# Mutational analysis of a nanobody against a Paenibacillus DUF1292 protein

The surface covered by the nanobody is formed by loops, strands and a short helical stretch of a DUF1292 domain-containing protein from Paenibacillus. It combines hydrophobic side chains with exposed backbone and acidic residues. All structures and binding effects described here are computed, not measured, and may be mistaken.

Target sequence: MTQPNVKVLHDLKDSFGNEIILFDEQGESTAYRILAEFEHESLAYAVIQSKELQKEGEVAIFRIVRNEDGAPELETIEDDDEWETVSELYDEMTVPSDLE

Starting nanobody: QVQLQESGGGLVQAGGSLRLSCAASGSTSSILYMGWYRQAPGKEREFVAGIFSDGSTRYADSVKGRFTISRDNDTVYLQMNSLKPEDTAVYYCAAALSGSSPNSFSILYWGQGTQVTVSS

Predicted complex (target, then binder):
Amino acid sequence: MTQPNVKVLHDLKDSFGNEIILFDEQGESTAYRILAEFEHESLAYAVIQSKELQKEGEVAIFRIVRNEDGAPELETIEDDDEWETVSELYDEMTVPSDLE
Amino acid sequence: QVQLQESGGGLVQAGGSLRLSCAASGSTSSILYMGWYRQAPGKEREFVAGIFSDGSTRYADSVKGRFTISRDNDTVYLQMNSLKPEDTAVYYCAAALSGSSPNSFSILYWGQGTQVTVSS
């Protein structure tokens, strides 16, 4: 499998830099570093990491969606098959052999 | 998209007052929350005060009774009274838009900051 089925994105990084803060409606906020953004099958995804996740060697994966005004939001991926597919795509993108 | 512009920072003696303003522009119709955060040299950015679209407010314990947040349309204000040297920081305005569903998280938009310096 080559990587023609993913398209690297930079929209969040262009708007917010290398770190974003997610805010929920309960007023809680958490800082995450952006590790990757990409499109797969017309859906956009972000791979991000908080300091807590970094200590555990884990990442969070969200769908990037936009509201009616075009502003980005991060949506949870509740479908386990989708989550696993996107996780595998991310793992393939981080293979070090190509530094290109 | 939303742009935020802070103003009102400056140098003030301890015990004095300042009023910060933050004007939001762009796609502001869905702003759920606006707030103030601050960052002192060598420290992490910390929450100061926030106001939600329903008018409810939140304050950090360190500023309760001294600072008041208020909102007029797309402009938020922070009235800072009884200022102390430890209030010295760059103050940032932030905004969150209402989410499109309960399963989504809004990304905070930030202003560029305004310096507040409280001399002893």

Numbering is sequential along each chain, not by an antibody scheme. Initially, the binder's CDR3 forms backbone hydrogen bonds with target Ile21, Phe23, Leu74 and Thr76. Each step mutates the running best, which is replaced only where stated.

## Step 1: p.Asn103Arg

With p.Asn103Arg in CDR3, the binder likely ranks alongside the running best, the starting design. Arginine keeps the hydrogen bonds to target Thr76 and exchanges a hydrogen bond with target Glu78 for a salt bridge. It also approaches target Arg63, whose like charge may cancel the gain.

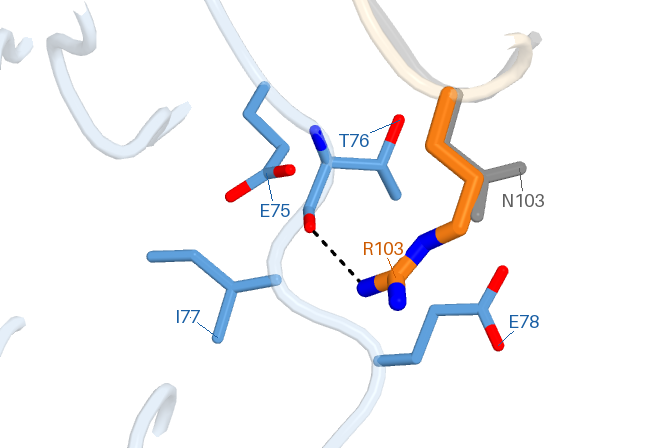
The p.Asn103Arg site with target Thr76 and Glu78, showing the old side chain in gray, the new in orange and target residues in blue. Here and below, any dashes link polar atoms that lie close in one sampled model; a bond that most other predictions lack is treated as absent in the text.

## Step 2: p.Ser104Tyr/p.Ile107Leu/p.Leu108Met

In silico, p.Ser104Tyr/p.Ile107Leu/p.Leu108Met should lower affinity for the target. Within CDR3, Tyr104 adds a hydrogen bond to target Glu75, and Leu107 extends its hydrophobic contacts to target Leu22 and Leu74. Met108, however, loses the backbone hydrogen bond with target Ile21. Backbone pairing may matter more than added contact, although no mutation is isolated.

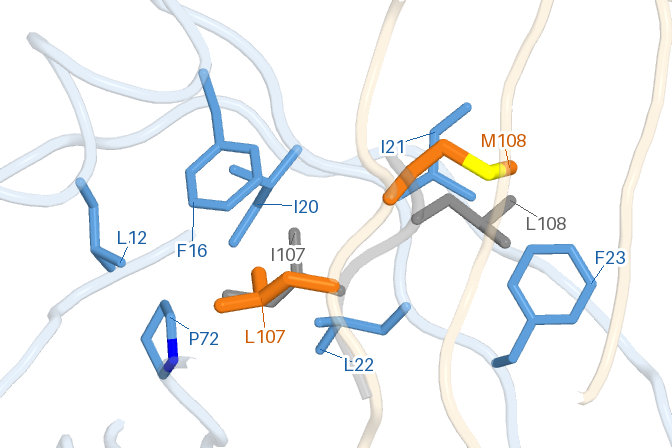
The p.Ile107Leu/p.Leu108Met sites with target Phe16, Ile21 and Phe23.

## Step 3: p.Ala96Tyr/p.Gly99His/p.Ile107Val

Incorporating p.Ala96Tyr/p.Gly99His/p.Ile107Val is predicted to reduce affinity sharply. Beforehand, these CDR3 residues respectively touch target Phe23, graze target Glu73 and rest against target Phe16, Ile20 and Pro72. The mutant cannot be placed reliably, so crowding of Phe23 by the large tyrosine is only a conjecture.

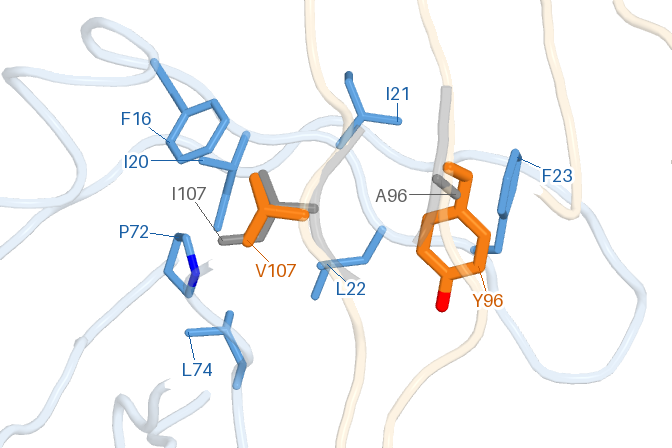
The p.Ala96Tyr/p.Ile107Val sites with target Phe16, Ile20 and Phe23.

## Step 4: p.Leu108Tyr

With p.Leu108Tyr, the binder likely ranks above the running best. Tyrosine retains leucine's backbone hydrogen bond with target Ile21 and its contacts with target Ile21 and Phe23, while also reaching target Leu22 and Ser29. The broad ring probably covers this patch more fully, outweighing a lost contact between binder Phe105 and target Asp24. This design becomes the running best.

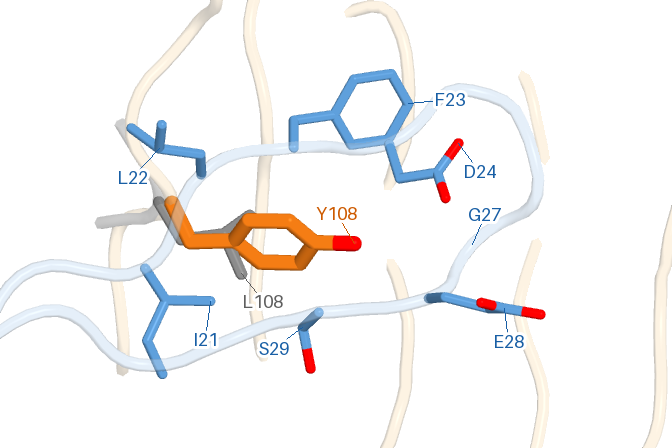
The p.Leu108Tyr site with target Ile21, Leu22, Phe23 and Ser29.

## Step 5: p.Arg58Glu

In silico, p.Arg58Glu should leave affinity essentially unaltered. Arg58 in CDR2 donates a hydrogen bond to the backbone of target Gln26, whereas glutamate makes no lasting contact. That bond therefore appears to contribute little.

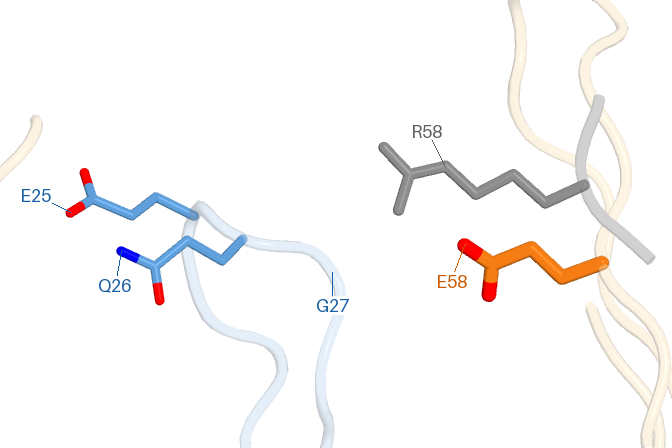
The p.Arg58Glu site with target Glu25, Gln26 and Gly27.

## Step 6: p.Tyr108His/p.Tyr109His

Incorporating p.Tyr108His/p.Tyr109His is expected to reduce affinity substantially. His108 no longer reaches target Leu22 or Ser29, and His109 only brushes target Phe16, against which tyrosine lay. Binder Ser106 also loses its backbone hydrogen bond with target Phe23, and CDR1 loses contacts with target Phe23 and Asp69. The smaller, more polar rings seem to loosen the wider interface.

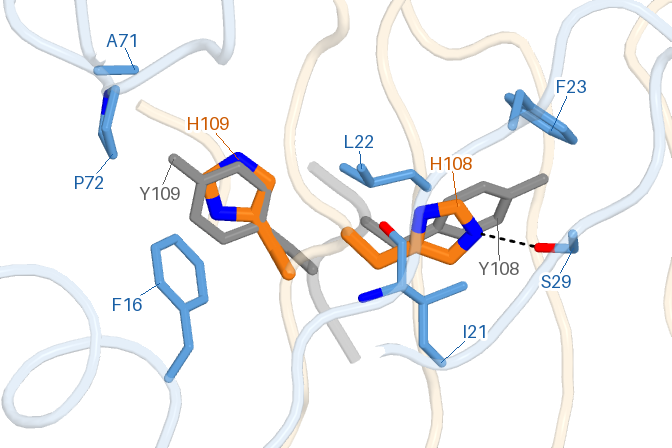
The p.Tyr108His/p.Tyr109His sites with target Phe16, Ile21 and Phe23.

## Step 7: p.Phe105Val/p.Ile107Val/p.Tyr108Leu

With p.Phe105Val/p.Ile107Val/p.Tyr108Leu, the binder likely ranks far below the running best. Val105 still meets target Leu22 and Phe62, but Val107 trades target Ile20 for Leu22, and Leu108 retains only target Ile21. Binder Asn103 also loses a hydrogen bond to target Thr76. Reversing step 4 plausibly accounts for part of the loss, and the small valines may underfill the hydrophobic surface.

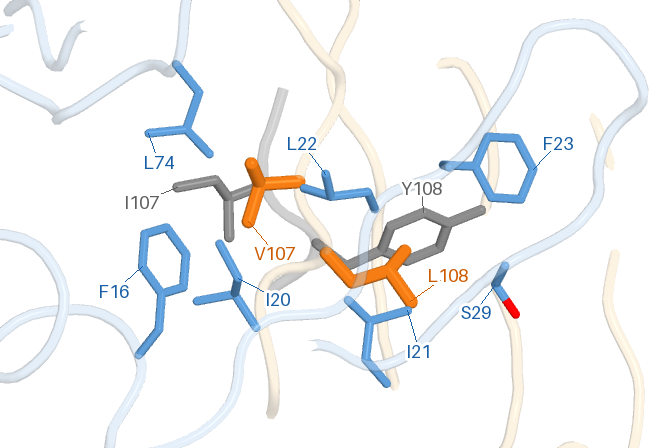
The p.Ile107Val/p.Tyr108Leu sites with target Phe16, Ile20, Ile21 and Phe23.

## Step 8: p.Ser104Asp

In silico, p.Ser104Asp should lower affinity markedly. Ser104 hydrogen-bonds to target Glu73, and the mutant yields no dependable model of the complex. Aspartate would replace a hydrogen-bond donor with a negative charge beside target Glu73 and Glu75, making repulsion a reasonable explanation.

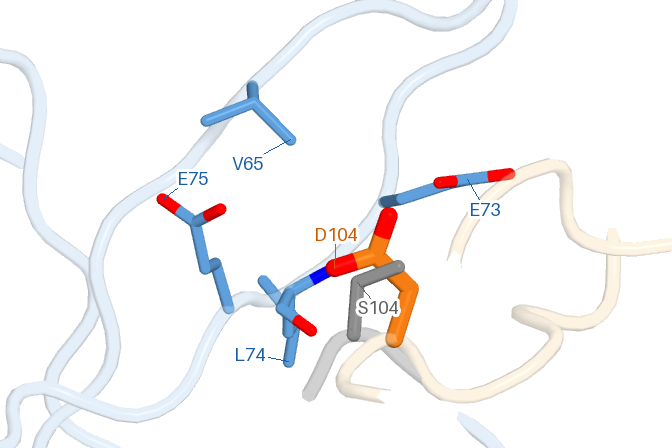
The p.Ser104Asp site with target Glu73 and Glu75.

## Step 9: p.Arg58Lys/p.Tyr108Arg

Incorporating p.Arg58Lys/p.Tyr108Arg is predicted to reduce affinity greatly. The original residues engage the backbone of target Gln26 and the patch around target Ile21, respectively, but the mutant's position is uncertain. Since position 58 tolerates even charge reversal, the likelier cause is charged Arg108 on a largely hydrophobic surface.

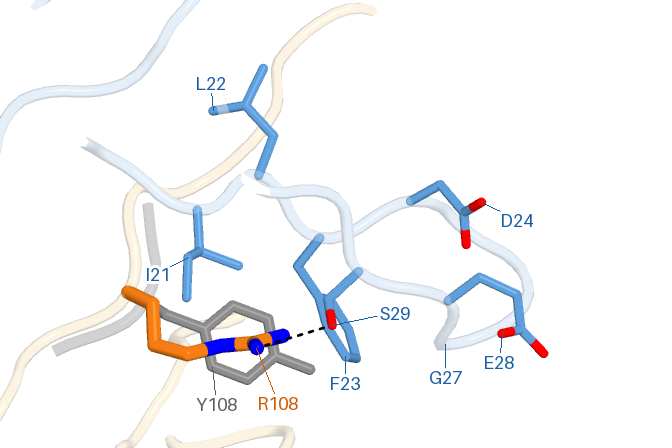
The p.Tyr108Arg site with target Ile21, Leu22 and Phe23.

## Step 10: p.Phe105Leu/p.Tyr108Gln

With p.Phe105Leu/p.Tyr108Gln, the binder likely ranks far below the running best. The mutations remove the rings that cover target Leu22 and Phe62 on one side and target Ile21 and Phe23 on the other. No trustworthy binding mode emerges, so the suspected loss of hydrophobic burial cannot be assigned to either position.

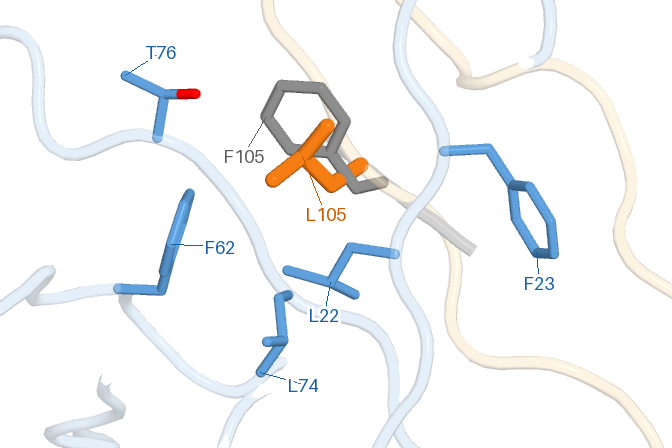
The p.Phe105Leu site with target Leu22, Phe62 and Leu74.

## Step 11: p.Ser101Glu/p.Asn103Ser/p.Phe105Trp

In silico, p.Ser101Glu/p.Asn103Ser/p.Phe105Trp should lower affinity considerably. Position 101 in CDR3 loses its faint contact with target Glu75, and Ser103 gives up the hydrogen bond to target Glu78. Trp105 keeps phenylalanine's partners and adds contact with target Asp24 and Leu74. Repulsion of Glu101 or strain from the larger ring could contribute, but the contacts do not settle the cause.

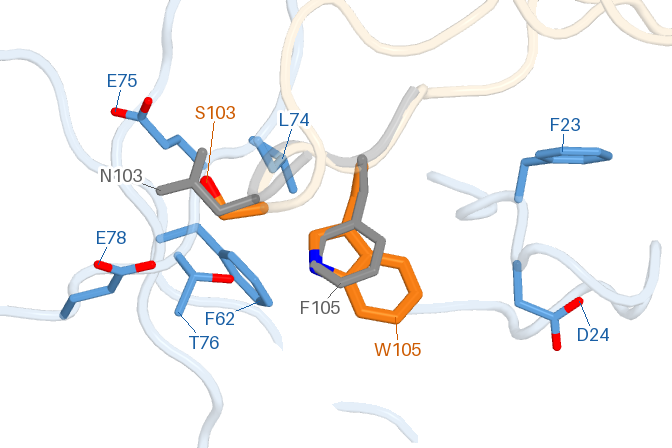
The p.Asn103Ser/p.Phe105Trp sites with target Phe62, Leu74, Thr76 and Glu78.

## Step 12: p.Tyr33Phe/p.Ser98Val/p.Ser106Pro

Incorporating p.Tyr33Phe/p.Ser98Val/p.Ser106Pro is expected to reduce affinity. Position 33 in CDR1 loses contact with target Phe23, while position 98 in CDR3 remains marginal to target Glu73. Pro106 lacks an amide hydrogen and forfeits serine's backbone bond with target Phe23, and binder Tyr108 slips off target Leu22. Disrupted backbone pairing is a plausible, though not isolated, cause.

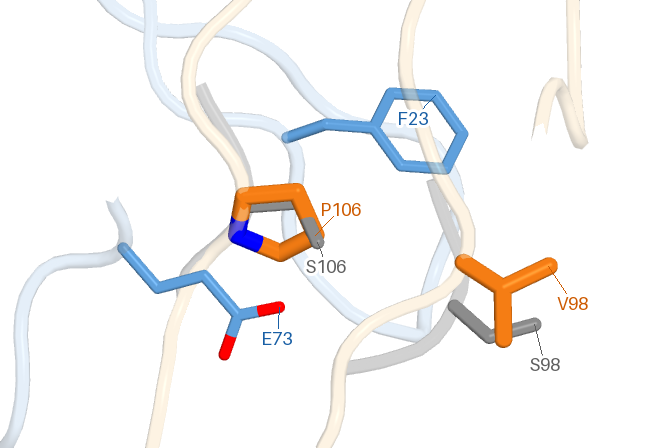
The p.Ser98Val/p.Ser106Pro sites with target Phe23 and Glu73.

## Step 13: p.Ser104Gly

With p.Ser104Gly, the binder likely ranks below the running best. Glycine loses the hydrogen bond to target Glu73 and only skims target Leu74 and Glu75. A new hydrogen bond from binder Ser101 to target Glu75 apparently cannot offset the missing hydroxyl or the added loop flexibility.

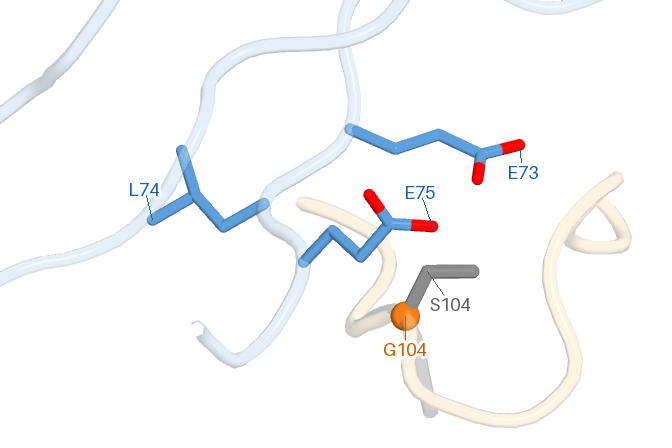
The p.Ser104Gly site with target Glu73, Leu74 and Glu75.

## Step 14: p.Phe52Trp/p.Arg58Lys

In silico, p.Phe52Trp/p.Arg58Lys should raise affinity for the target. In CDR2, Phe52 lies against target Phe23 and Glu25, whereas Trp52 meets target Gln26 and hydrogen-bonds to the Glu25 backbone, as its indole NH allows. Lys58 keeps the bond to the Gln26 backbone and adds a salt bridge with target Glu28. Either mutation may supply the gain, and both enter the running best.

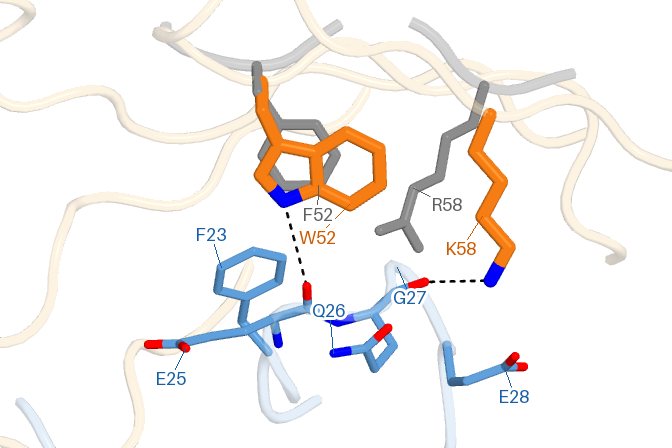
The p.Phe52Trp/p.Arg58Lys sites with target Glu25, Gln26 and Glu28.

## Step 15: p.Gly99Arg/p.Ser101Asn/p.Phe105Tyr

Incorporating p.Gly99Arg/p.Ser101Asn/p.Phe105Tyr is predicted to boost affinity. Two residues with only glancing contacts acquire acidic partners: Arg99 forms a salt bridge with target Glu25, and Asn101 hydrogen-bonds to target Glu75. Tyr105 preserves phenylalanine's contacts, and binder Leu32 now touches target Glu25. The new polar interactions probably help, although their contributions are not separated. All three mutations join the running best.

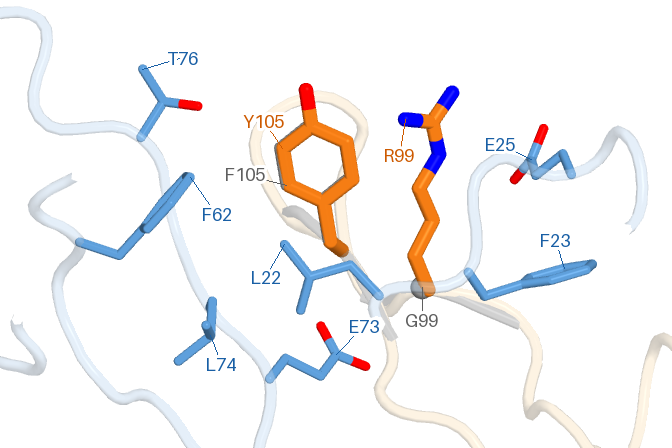
The p.Gly99Arg/p.Phe105Tyr sites with target Leu22, Glu25 and Phe62.

## Step 16: p.Tyr108Arg/p.Tyr109Gly

With p.Tyr108Arg/p.Tyr109Gly, the binder likely ranks far below the running best. Tyr108 covers target Ile21, Leu22 and Phe23 and by now hydrogen-bonds to the backbone of target Glu28, while Tyr109 rests on target Phe16. The mutant has no credible docked position. This echoes step 9, though removing the Tyr109 ring may also contribute.

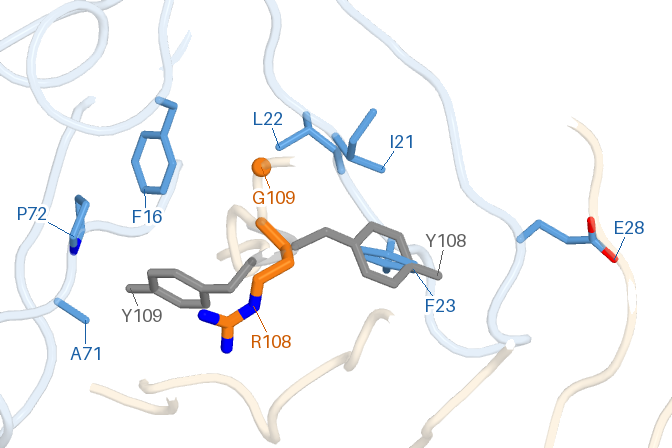
The p.Tyr108Arg/p.Tyr109Gly sites with target Phe16, Ile21 and Phe23.

## The resulting design and the target's preferences

The best design overall is that of step 15, carrying p.Phe52Trp/p.Arg58Lys/p.Gly99Arg/p.Ser101Asn/p.Phe105Tyr/p.Leu108Tyr. It is predicted to bind far better than the starting nanobody, and its interface is modelled with confidence.

Final nanobody: QVQLQESGGGLVQAGGSLRLSCAASGSTSSILYMGWYRQAPGKEREFVAGIWSDGSTKYADSVKGRFTISRDNDTVYLQMNSLKPEDTAVYYCAAALSRSNPNSYSIYYWGQGTQVTVSS

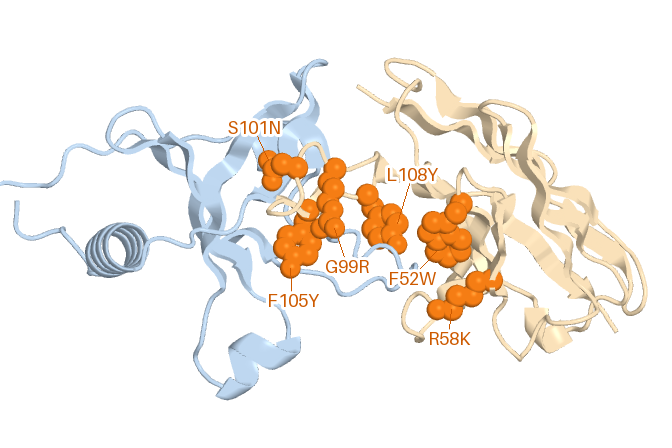
The final complex, with the target in pale blue, the binder in pale orange and side chains that differ from the start as orange spheres.

The predictions favor a CDR3 that pairs its backbone with target Ile21, Phe23, Leu74 and Thr76 while covering the neighboring hydrophobic surface. Tyrosine at binder position 108, over target Ile21 to Phe23, is the only gain isolated by a single mutation. The better designs also have phenylalanine or tyrosine at 105 against target Leu22 and Phe62, isoleucine at 107 and tyrosine at 109 against target Phe16, and alanine at 96 beside target Phe23.

Around this core, the models prefer donors and positive charges facing the target's glutamates. Binder Ser104, which serves target Glu73, has the most direct support. Trp52, Lys58, Arg99 and Asn101 are favored only in combinations, and positions 58 and 103 each tolerate a change of charge.

The predictions argue most clearly against aspartate or glycine at binder position 104. On the weaker evidence of combined mutations, they also discourage glutamate at 101, proline at 106, bulk at 96, and smaller or charged replacements for the aromatic residues at 105, 108 and 109.